# Antibody Fv design against the Rof transcriptional antiterminator

Target, Rof from Gammaproteobacteria: MTDYTPIDCGLHSEYELAIMHGDMLRLEWHDESCQPHIEPVKPLDLQAHNSEEFLLVETREGEKLQIRLDRIVHKETI

Starting Fv, numbered sequentially along each chain: VH: QVQLLQSGAELVRPGSSVKISCKASGYDFTSYAIHWVKQRPGQGLEWIGQINPGKGNTHYNGNFRDKATLTADKSSSTAYMHLSSLTSEDSAVYFCARYQPGYTFFAYWGQGTLVTVSA VL: DIQMTQSPASLSVSVGETVTITCRASENIYGFLIWYQQKQGKSPQLLVYAASRLADGVPSRFSGSGSGTQYSLKINSLQSEDFGSYYCQHTVQLPDTFGAGTKLEIK

A model of the two together, with the target as the first chain:
């Protein structure tokens, strides 16, 4: 269990632009169990729950995932 | 432990059809896509298509859209590939493989099913 | 569709040598590149994923590298059990196409 650390405003804006442009991202993150994930995803929305922020993404196989922003370790526009 | 077990070899005539099975065990069948791959004798690997067994949606290589039909039976944890209108070009070993989301790789493969199309 | 051009098509080398196999993608695949080893009569075996990450149980003499459209598999100090065929595959978008393969033979 890890406390949420808000991301910087500039990075938040990069996700907003990716959503608006319909970009695909090469996204690397760690899940709640600290397992690494590397997937091509389409960011759909930014969501807030309990003062934590999440990126809603769709995988290439159509699965929707919520990823807490501070668990994302790398992103790259495809 | 994860296992994909394919049906046995098929010897069939041109113009007929065949249905290959891929039985999954050791994991939740509906949580992972199954991909299908063709390998002609002495040749490389060719991607055929994939199926999401939970939702039933499929995606095909354009070269196989009129050749292959992918289905899945949740109750038996078995994926199927139906090949129609067989010709000698369809003689190959066919593999199923499980897609691992998160890692974006294929670590678990079936043993392969040999299909021989002969007049 | 993304085309994968793999080279060389075959190699004849001696035990102890170092081998490099390459794959070129027709467009950027962003490191979504897999390497497999396939022994005759067997299914493919995962070696490397995400271009450079070694699969569990794969000897450290194998390594993957590359970015963009250019990727390589390197085998240091080749062992007799390393002969067989090697394939690359991209997984950035469907269809997940393969390279044509490299047959590695012991001289």
């Amino acid at each position: 269990m890890t406390d949420y650390t808000p991301i910087d405003c500039g990075l938040h804006s990069e996700y907003e632009l990716a959503i608006m442009h319909g970009d695909m991202l090469r996204l690397e993150w760690h899940d709640e169990s600290c397992q690494p994930h590397i997937e091509p995803v389409k960011p759909l929305d930014l969501q807030a729950h309990n003062s934590e922020e999440f990126l809603l993404v769709e995988t290439r196989e159509g699965e929707k995932l919520q990823i807490r922003l501070d668990r994302i370790v790398h992103k790259e526009t495809i | 432990q994860v296992q994909l077990l394919q049906s046995g070899a098929e010897l069939v005539r041109p113009g007929s059809s065949v249905k290959i099975s891929c039985k999954a065990s050791g994991y939740d069948f509906t949580s992972y896509a199954i991909h299908w791959v063709k390998q002609r004798p002495g040749q490389g690997l060719e991607w055929i298509g994939q199926i999401n067994p939970g939702k039933g949606n499929t995606h095909y290589n354009g070269n196989f859209r009129d050749k292959a039909t992918l289905t899945a039976d949740k109750s038996s944890s078995t994926a199927y590939m139906h090949l129609s209108s067989l010709t000698s070009e369809d003689s190959a070993v066919y593999f199923c493989a499980r897609y691992q989301p998160g890692y974006t790789f294929f670590a678990y493969w079936g043993q392969g099913t040999l299909v021989t199309v002969s007049a | 569709d993304i085309q994968m051009t793999q080279s060389p098509a075959s190699l004849s080398v001696s035990v102890g040598e170092t081998v490099t196999i390459t794959c070129r993608a027709s467009e950027n695949i962003y490191g979504f590149l897999i390497w497999y080893q396939q022994k005759q009569g067997k299914s493919p075996q995962l070696l490397v994923y995400a271009a450079s990450r070694l699969a569990d149980g794969v000897p450290s003499r194998f390594s993957g590298s590359g970015s963009g459209t250019q990727y390589s598999l390197k085998i240091n100090s080749l062992q007799s059990e390393d002969f067989g065929s090697y394939y690359c595959q991209h997984t950035v978008q469907l269809p997940d196409t393969f390279g044509a393969g490299t047959k590695l033979e012991i001289k």

All structures here are models, and every effect on binding is predicted by evaluating them rather than measured.

## 1. Light D96E

Light D96, in CDR-L3, forms a salt bridge with target R60. Lengthening it to glutamate gives a poorer predicted binder than the starting design, which remains the baseline. The mutant has no reliable pose. Since the charge is unchanged, the extra methylene may place the carboxylate awkwardly.

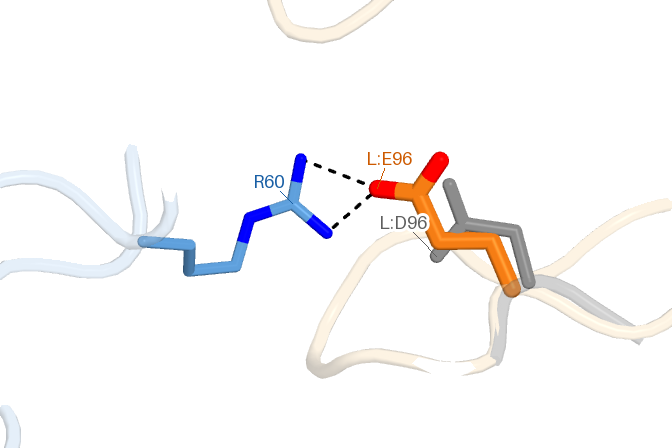
Light D96E beside target R60, with the old side chain in gray, the new one in orange and target residues in blue. Dashes in these pictures mark polar contacts in a single prediction; some don't hold up in repeat predictions, and the text doesn't count them.

## 2. Light D96G

Glycine removes the side chain that pairs with target R60. Predicted binding is about the same, and the baseline stays. G96 has no lasting contact, but CDR-H3 adjusts: heavy Y99 trades packing on target R60 for a hydrogen bond to target E39, heavy Y103 engages target P36, and heavy T104 loses its bond to target I38. The salt bridge appears dispensable, perhaps because these shifts compensate.

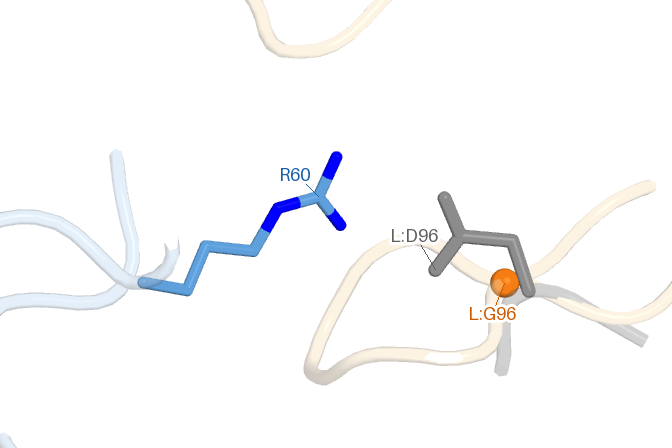
Light D96G beside target R60.

## 3. Light F32R

Light F32, in CDR-L1, lies against target R26, I38, E39 and P40. With arginine here, the mutant is a far poorer predicted binder and is dropped. No dependable pose emerges. The edit probably sacrifices nonpolar packing while bringing positive charge close to target R26.

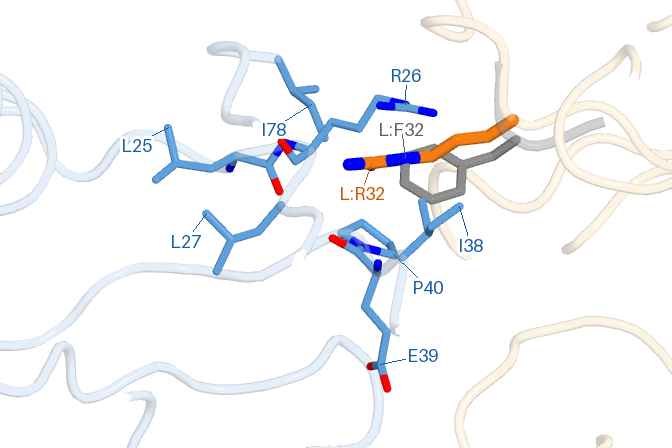
Light F32R laid onto the baseline pose, with target R26, I38, E39, P40 and nearby residues.

## 4. Light F32K

Lysine replaces the same ring on the patch around target I38 and P40. This too is a far poorer predicted binder, with an uncertain pose, and is discarded. The shared result suggests that the patch resists a cation, even with target E39 nearby.

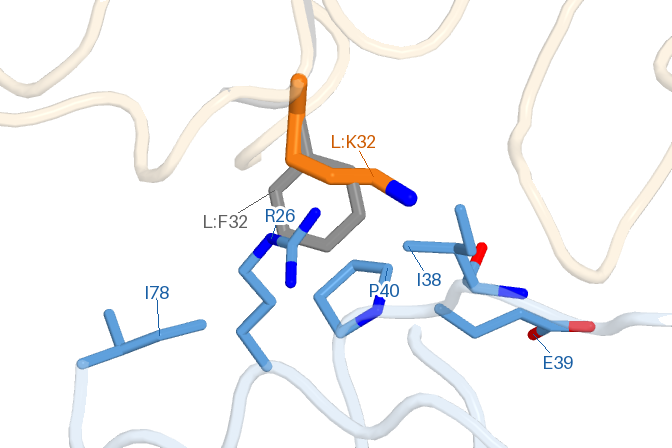
Light F32K laid onto the baseline pose, with target R26, I38, E39, P40 and I78.

## 5. Light Y30K

Light Y30, also in CDR-L1, hydrogen-bonds through its backbone to target R26 and rests against target R26, E76 and I78. Lysine makes a poorer predicted binder, so tyrosine stays. The model finds no convincing pose. A flexible, charged chain plausibly covers this surface less well than a ring and may be repelled by target R26.

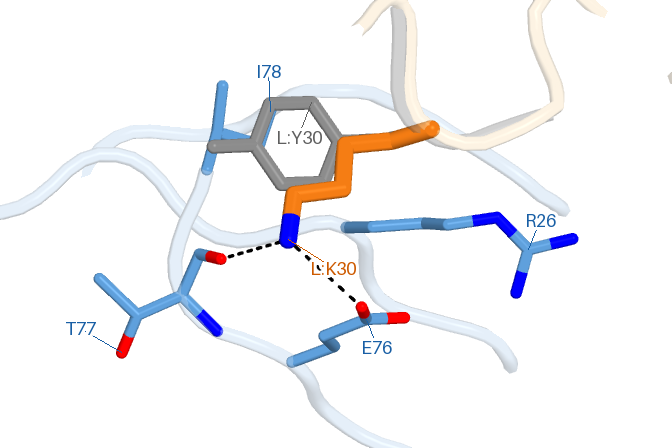
Light Y30K with target R26, E76, T77 and I78.

## 6. Light Y30W

Tryptophan enlarges the ring that meets target R26, E76 and I78. The mutant is a comparable predicted binder and is not adopted. W30 keeps the backbone bond to target R26 and packs only against target E76 and I78. A larger ring seems to fit without adding anything.

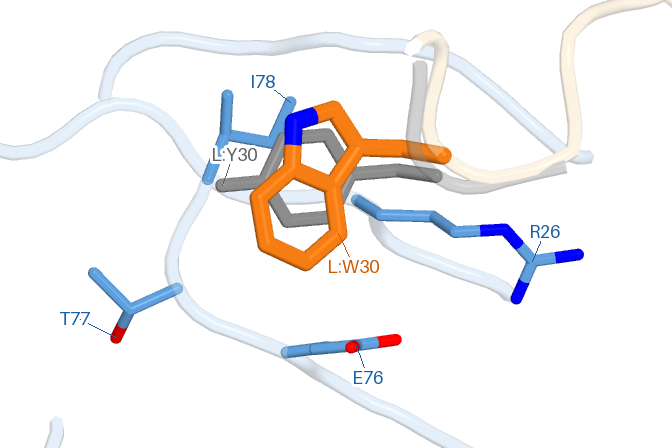
Light Y30W with target R26, E76, T77 and I78.

## 7. Light F32L

Leucine takes the place of the phenyl ring against target R26, I38, E39 and P40. Predicted binding holds level, leaving the baseline in place. L32 touches only target R26 and P40, while heavy T104 picks up packing on target E39 amid other CDR-H3 shifts. Taken with arginine and lysine, this suggests that nonpolar character matters more here than aromaticity.

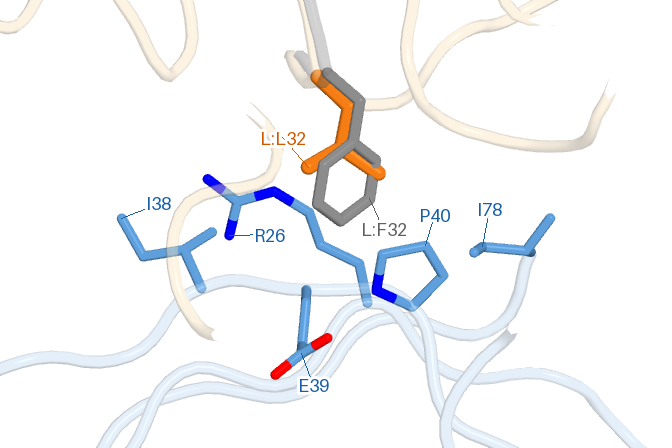
Light F32L with target R26, I38, E39, P40 and I78.

## 8. Heavy Y103I

Heavy Y103, in CDR-H3, hydrogen-bonds to target Q35. The isoleucine mutant is neither a better nor a poorer predicted binder, and tyrosine is retained. I103 only grazes target P36 and I38, so the lost bond probably contributes little.

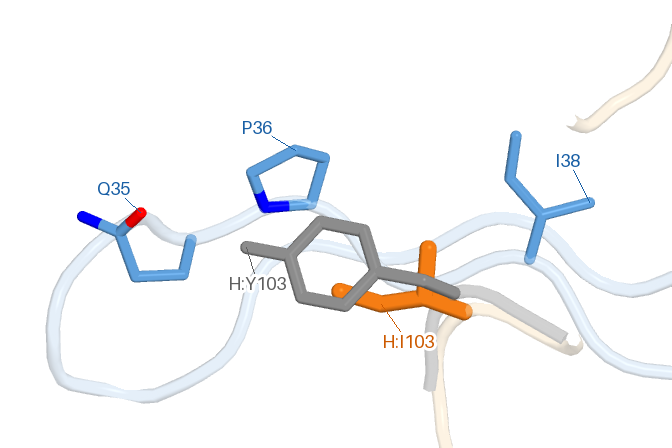
Heavy Y103I with target Q35, P36 and I38.

## 9. Light D96Y

A neutral aromatic replaces the salt-bridge partner of target R60. The result is a similar predicted binder, and the baseline stands. Y96 hydrogen-bonds to target E61, the backbone bond to target R60 passes from light T91 to light V92, and CDR-H3 contacts shift. With both glycine and tyrosine tolerated, neither charge nor size alone explains the glutamate result.

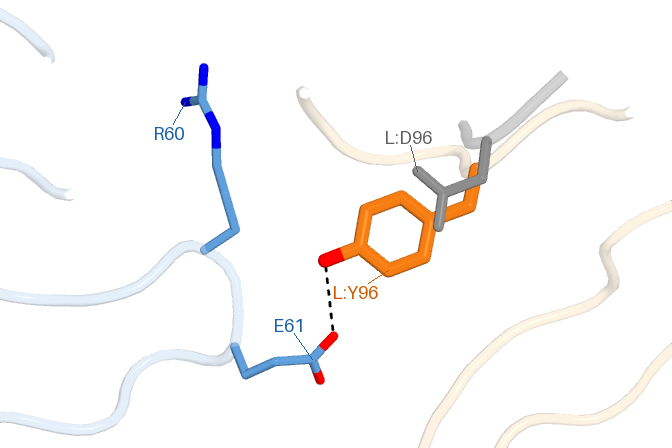
Light D96Y with target R60 and E61.

## 10. Light Y30H

Histidine puts a smaller, polar ring where tyrosine lies on target R26, E76 and I78. This mutant is a better predicted binder and becomes the baseline. H30 preserves the backbone bond to target R26 and the packing on target I78, and adds a hydrogen bond to target E76. The likely advantage is a ring that also donates to the carboxylate, a bond neither tyrosine nor tryptophan makes.

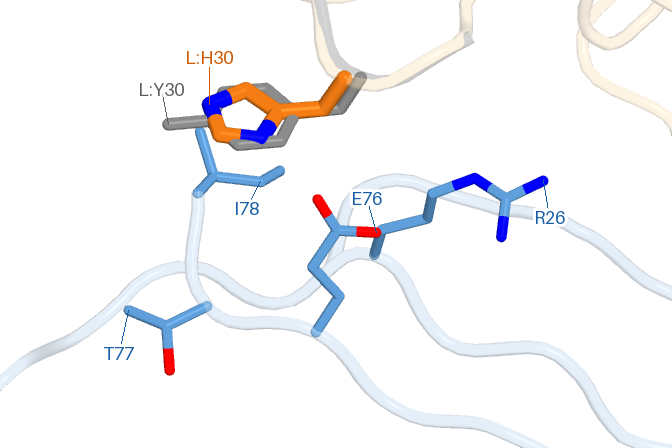
Light Y30H with target R26, E76, T77 and I78.

## 11. Light R53K

Light R53, in CDR-L2, forms a salt bridge with target E28 and leans on target I38. Lysine leaves predicted binding essentially unchanged and is not kept. K53 retains only the contact with target I38, which suggests that the salt bridge is worth little.

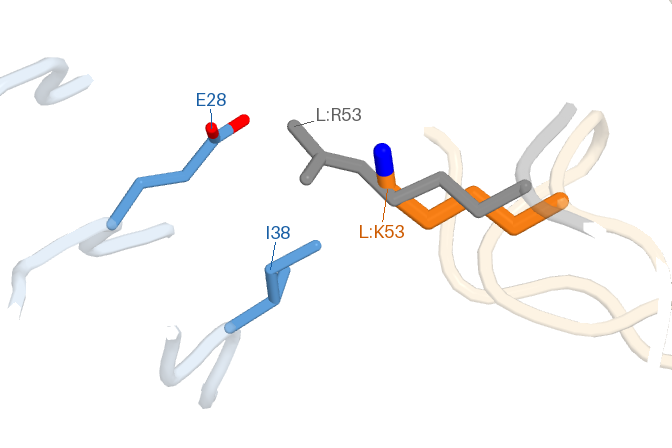
Light R53K with target E28 and I38.

## 12. Light L94F

Light L94, in CDR-L3, sits against target R60. Phenylalanine yields a better predicted binder, and the new baseline carries light Y30H + L94F. F94 covers both target R60 and E61. Heavy A33 gains packing on target E61 and heavy N52 bonds to its backbone, although heavy K55 exchanges its hydrogen bond to target G62 for packing and heavy Y99 leaves target R60. The broader ring may seat this target loop more snugly between the chains.

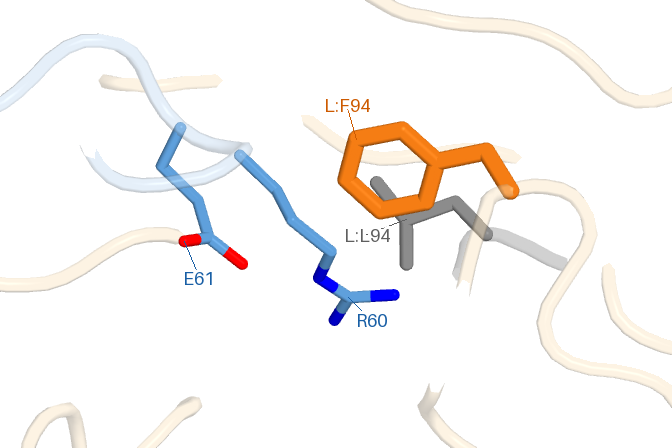
Light L94F with target R60 and E61.

## 13. Heavy N52S

Heavy N52, in CDR-H2, hydrogen-bonds to target E63 and the backbone of target E61. Shortening it to serine gives an equivalent predicted binder, so asparagine remains. S52 just brushes target E61, and heavy A33, K55 and Y99 also lose contacts. The contacts do not explain why these losses cost so little.

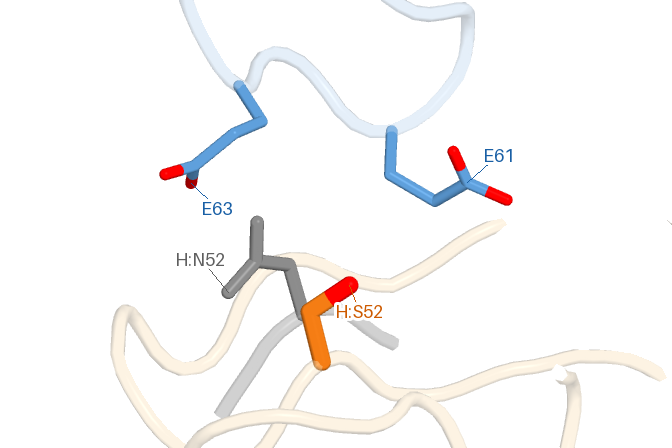
Heavy N52S with target E61 and E63.

## 14. Light R53Y

In the current baseline, light R53 rests on target I38 without the salt bridge to target E28. Tyrosine makes little difference to predicted binding and is set aside. Y53 also lies on target I38, while heavy Y99 loses a hydrogen bond to target E39. As with lysine, modest packing seems sufficient, and positive charge appears optional.

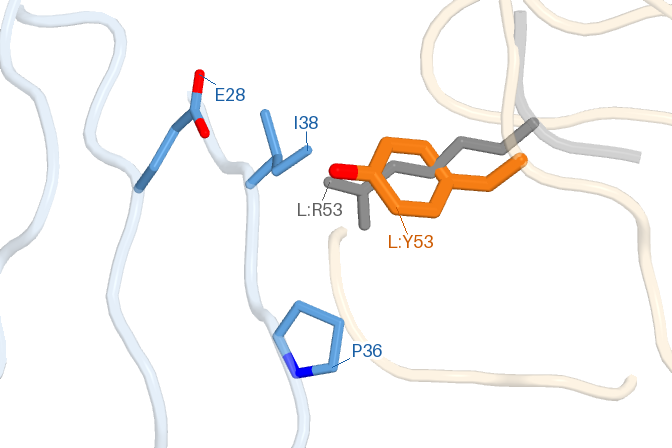
Light R53Y with target E28, P36 and I38.

## 15. Heavy Q100F

Heavy Q100, in CDR-H3, has no persistent contact with the target. With phenylalanine, the mutant is a far better predicted binder and takes over as the baseline.

F100 makes no steady target contact either, but hydrogen bonds change around it. The heavy A33 backbone now bonds to target E61, heavy Q50 to the backbone of target R60, and heavy Y99 to target R60. Heavy Y99 and G102 give up bonds to target E39, and heavy N57 loses one to target E61. The effect is presumably indirect: the ring may brace CDR-H3 in a shape that suits the target's R60–E61 loop.

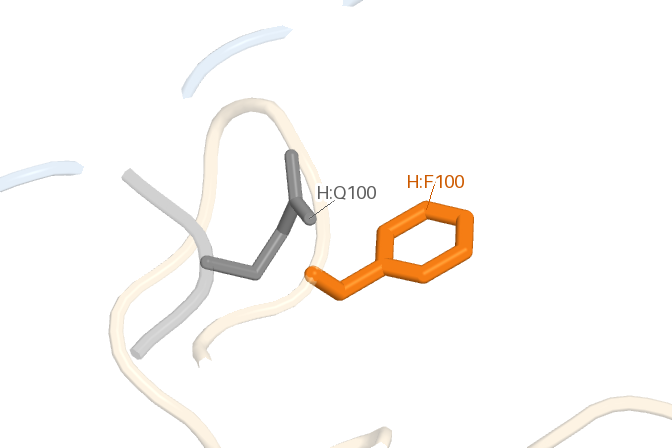
Heavy Q100F, with no target residue close enough to be drawn.

## 16. Light Q93K

Light Q93, in CDR-L3, only skims target R60. The lysine mutant is about as good a predicted binder as the baseline, which is retained. K93 has the same glancing contact, so its charge probably stays too far out to matter.

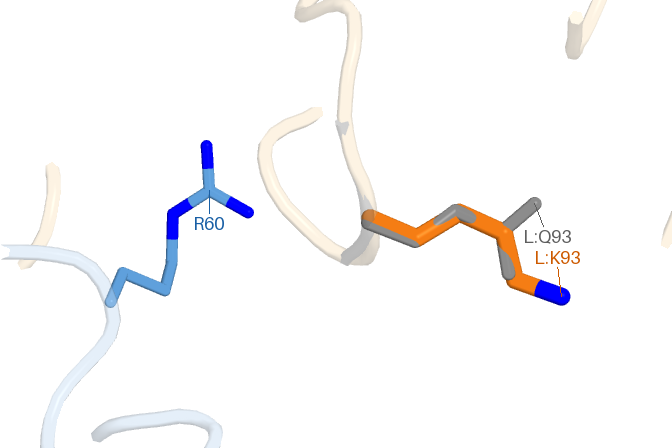
Light Q93K beside target R60.

## 17. Heavy Y99L

Heavy Y99, in CDR-H3, hydrogen-bonds to target R60 and presses against target E61. Leucine leaves predicted binding much as it was and is not carried forward. L99 keeps the packing on target E61 but not the bond. Heavy Q50 also loses its bond to target R60, while heavy N57 regains its bond to target E61. Those bonds to the arginine are therefore unlikely to account on their own for the gain from heavy Q100F.

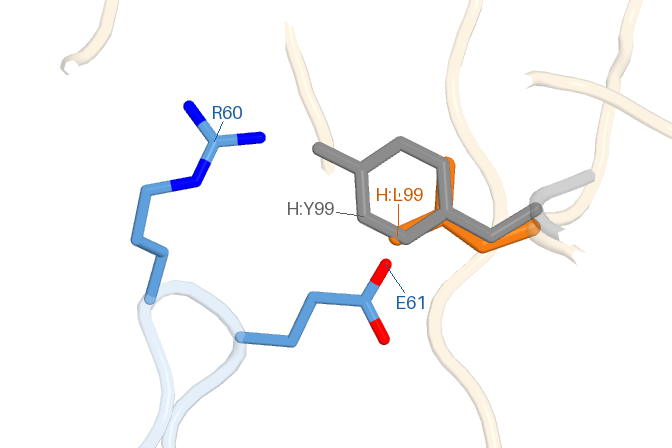
Heavy Y99L with target R60 and E61.

## The resulting design

The best design combines light Y30H + light L94F + heavy Q100F. It is a far better predicted binder than the starting Fv, and its interface is modelled with confidence.

Final Fv: VH: QVQLLQSGAELVRPGSSVKISCKASGYDFTSYAIHWVKQRPGQGLEWIGQINPGKGNTHYNGNFRDKATLTADKSSSTAYMHLSSLTSEDSAVYFCARYFPGYTFFAYWGQGTLVTVSA VL: DIQMTQSPASLSVSVGETVTITCRASENIHGFLIWYQQKQGKSPQLLVYAASRLADGVPSRFSGSGSGTQYSLKINSLQSEDFGSYYCQHTVQFPDTFGAGTKLEIK

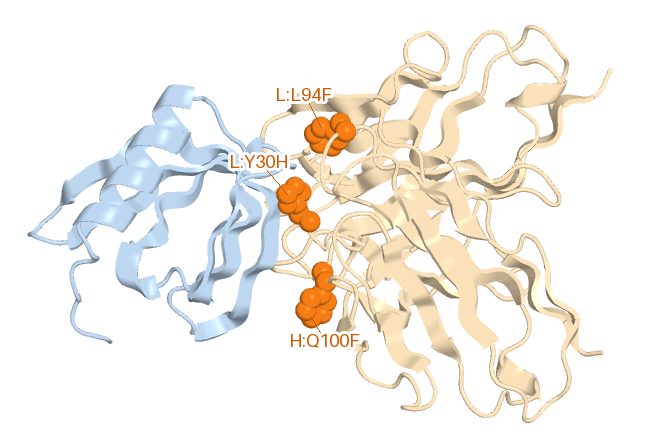
The final complex, with the target in pale blue, the binder in pale orange and the side chains that differ from the start as orange spheres.

## What Rof wants from a binder

The predictions favor enclosing the target's R60–E61 loop with both chains. Light F94, T91 and D96 meet target R60, while heavy A33, H35, Q50, N52 and Y99 hydrogen-bond along the loop. An aromatic ring is preferred to leucine at light 94. The largest gain comes from phenylalanine at heavy 100, apparently through support from behind the contact surface.

On the target's strands, heavy G102 pairs backbone to backbone with target I38, and CDR-L1 is sensitive to side-chain chemistry. The models favor a nonpolar residue at light 32, against target R26 and P40. At light 30 they favor a ring, ideally histidine, which bonds to target E76 while covering target I78.

The predictions argue against lysine or arginine at light 32, lysine at light 30 and glutamate at light 96. The salt bridges from light 53 and 96, and the side-chain hydrogen bonds from heavy 52, 99 and 103, can each be given up with little predicted change.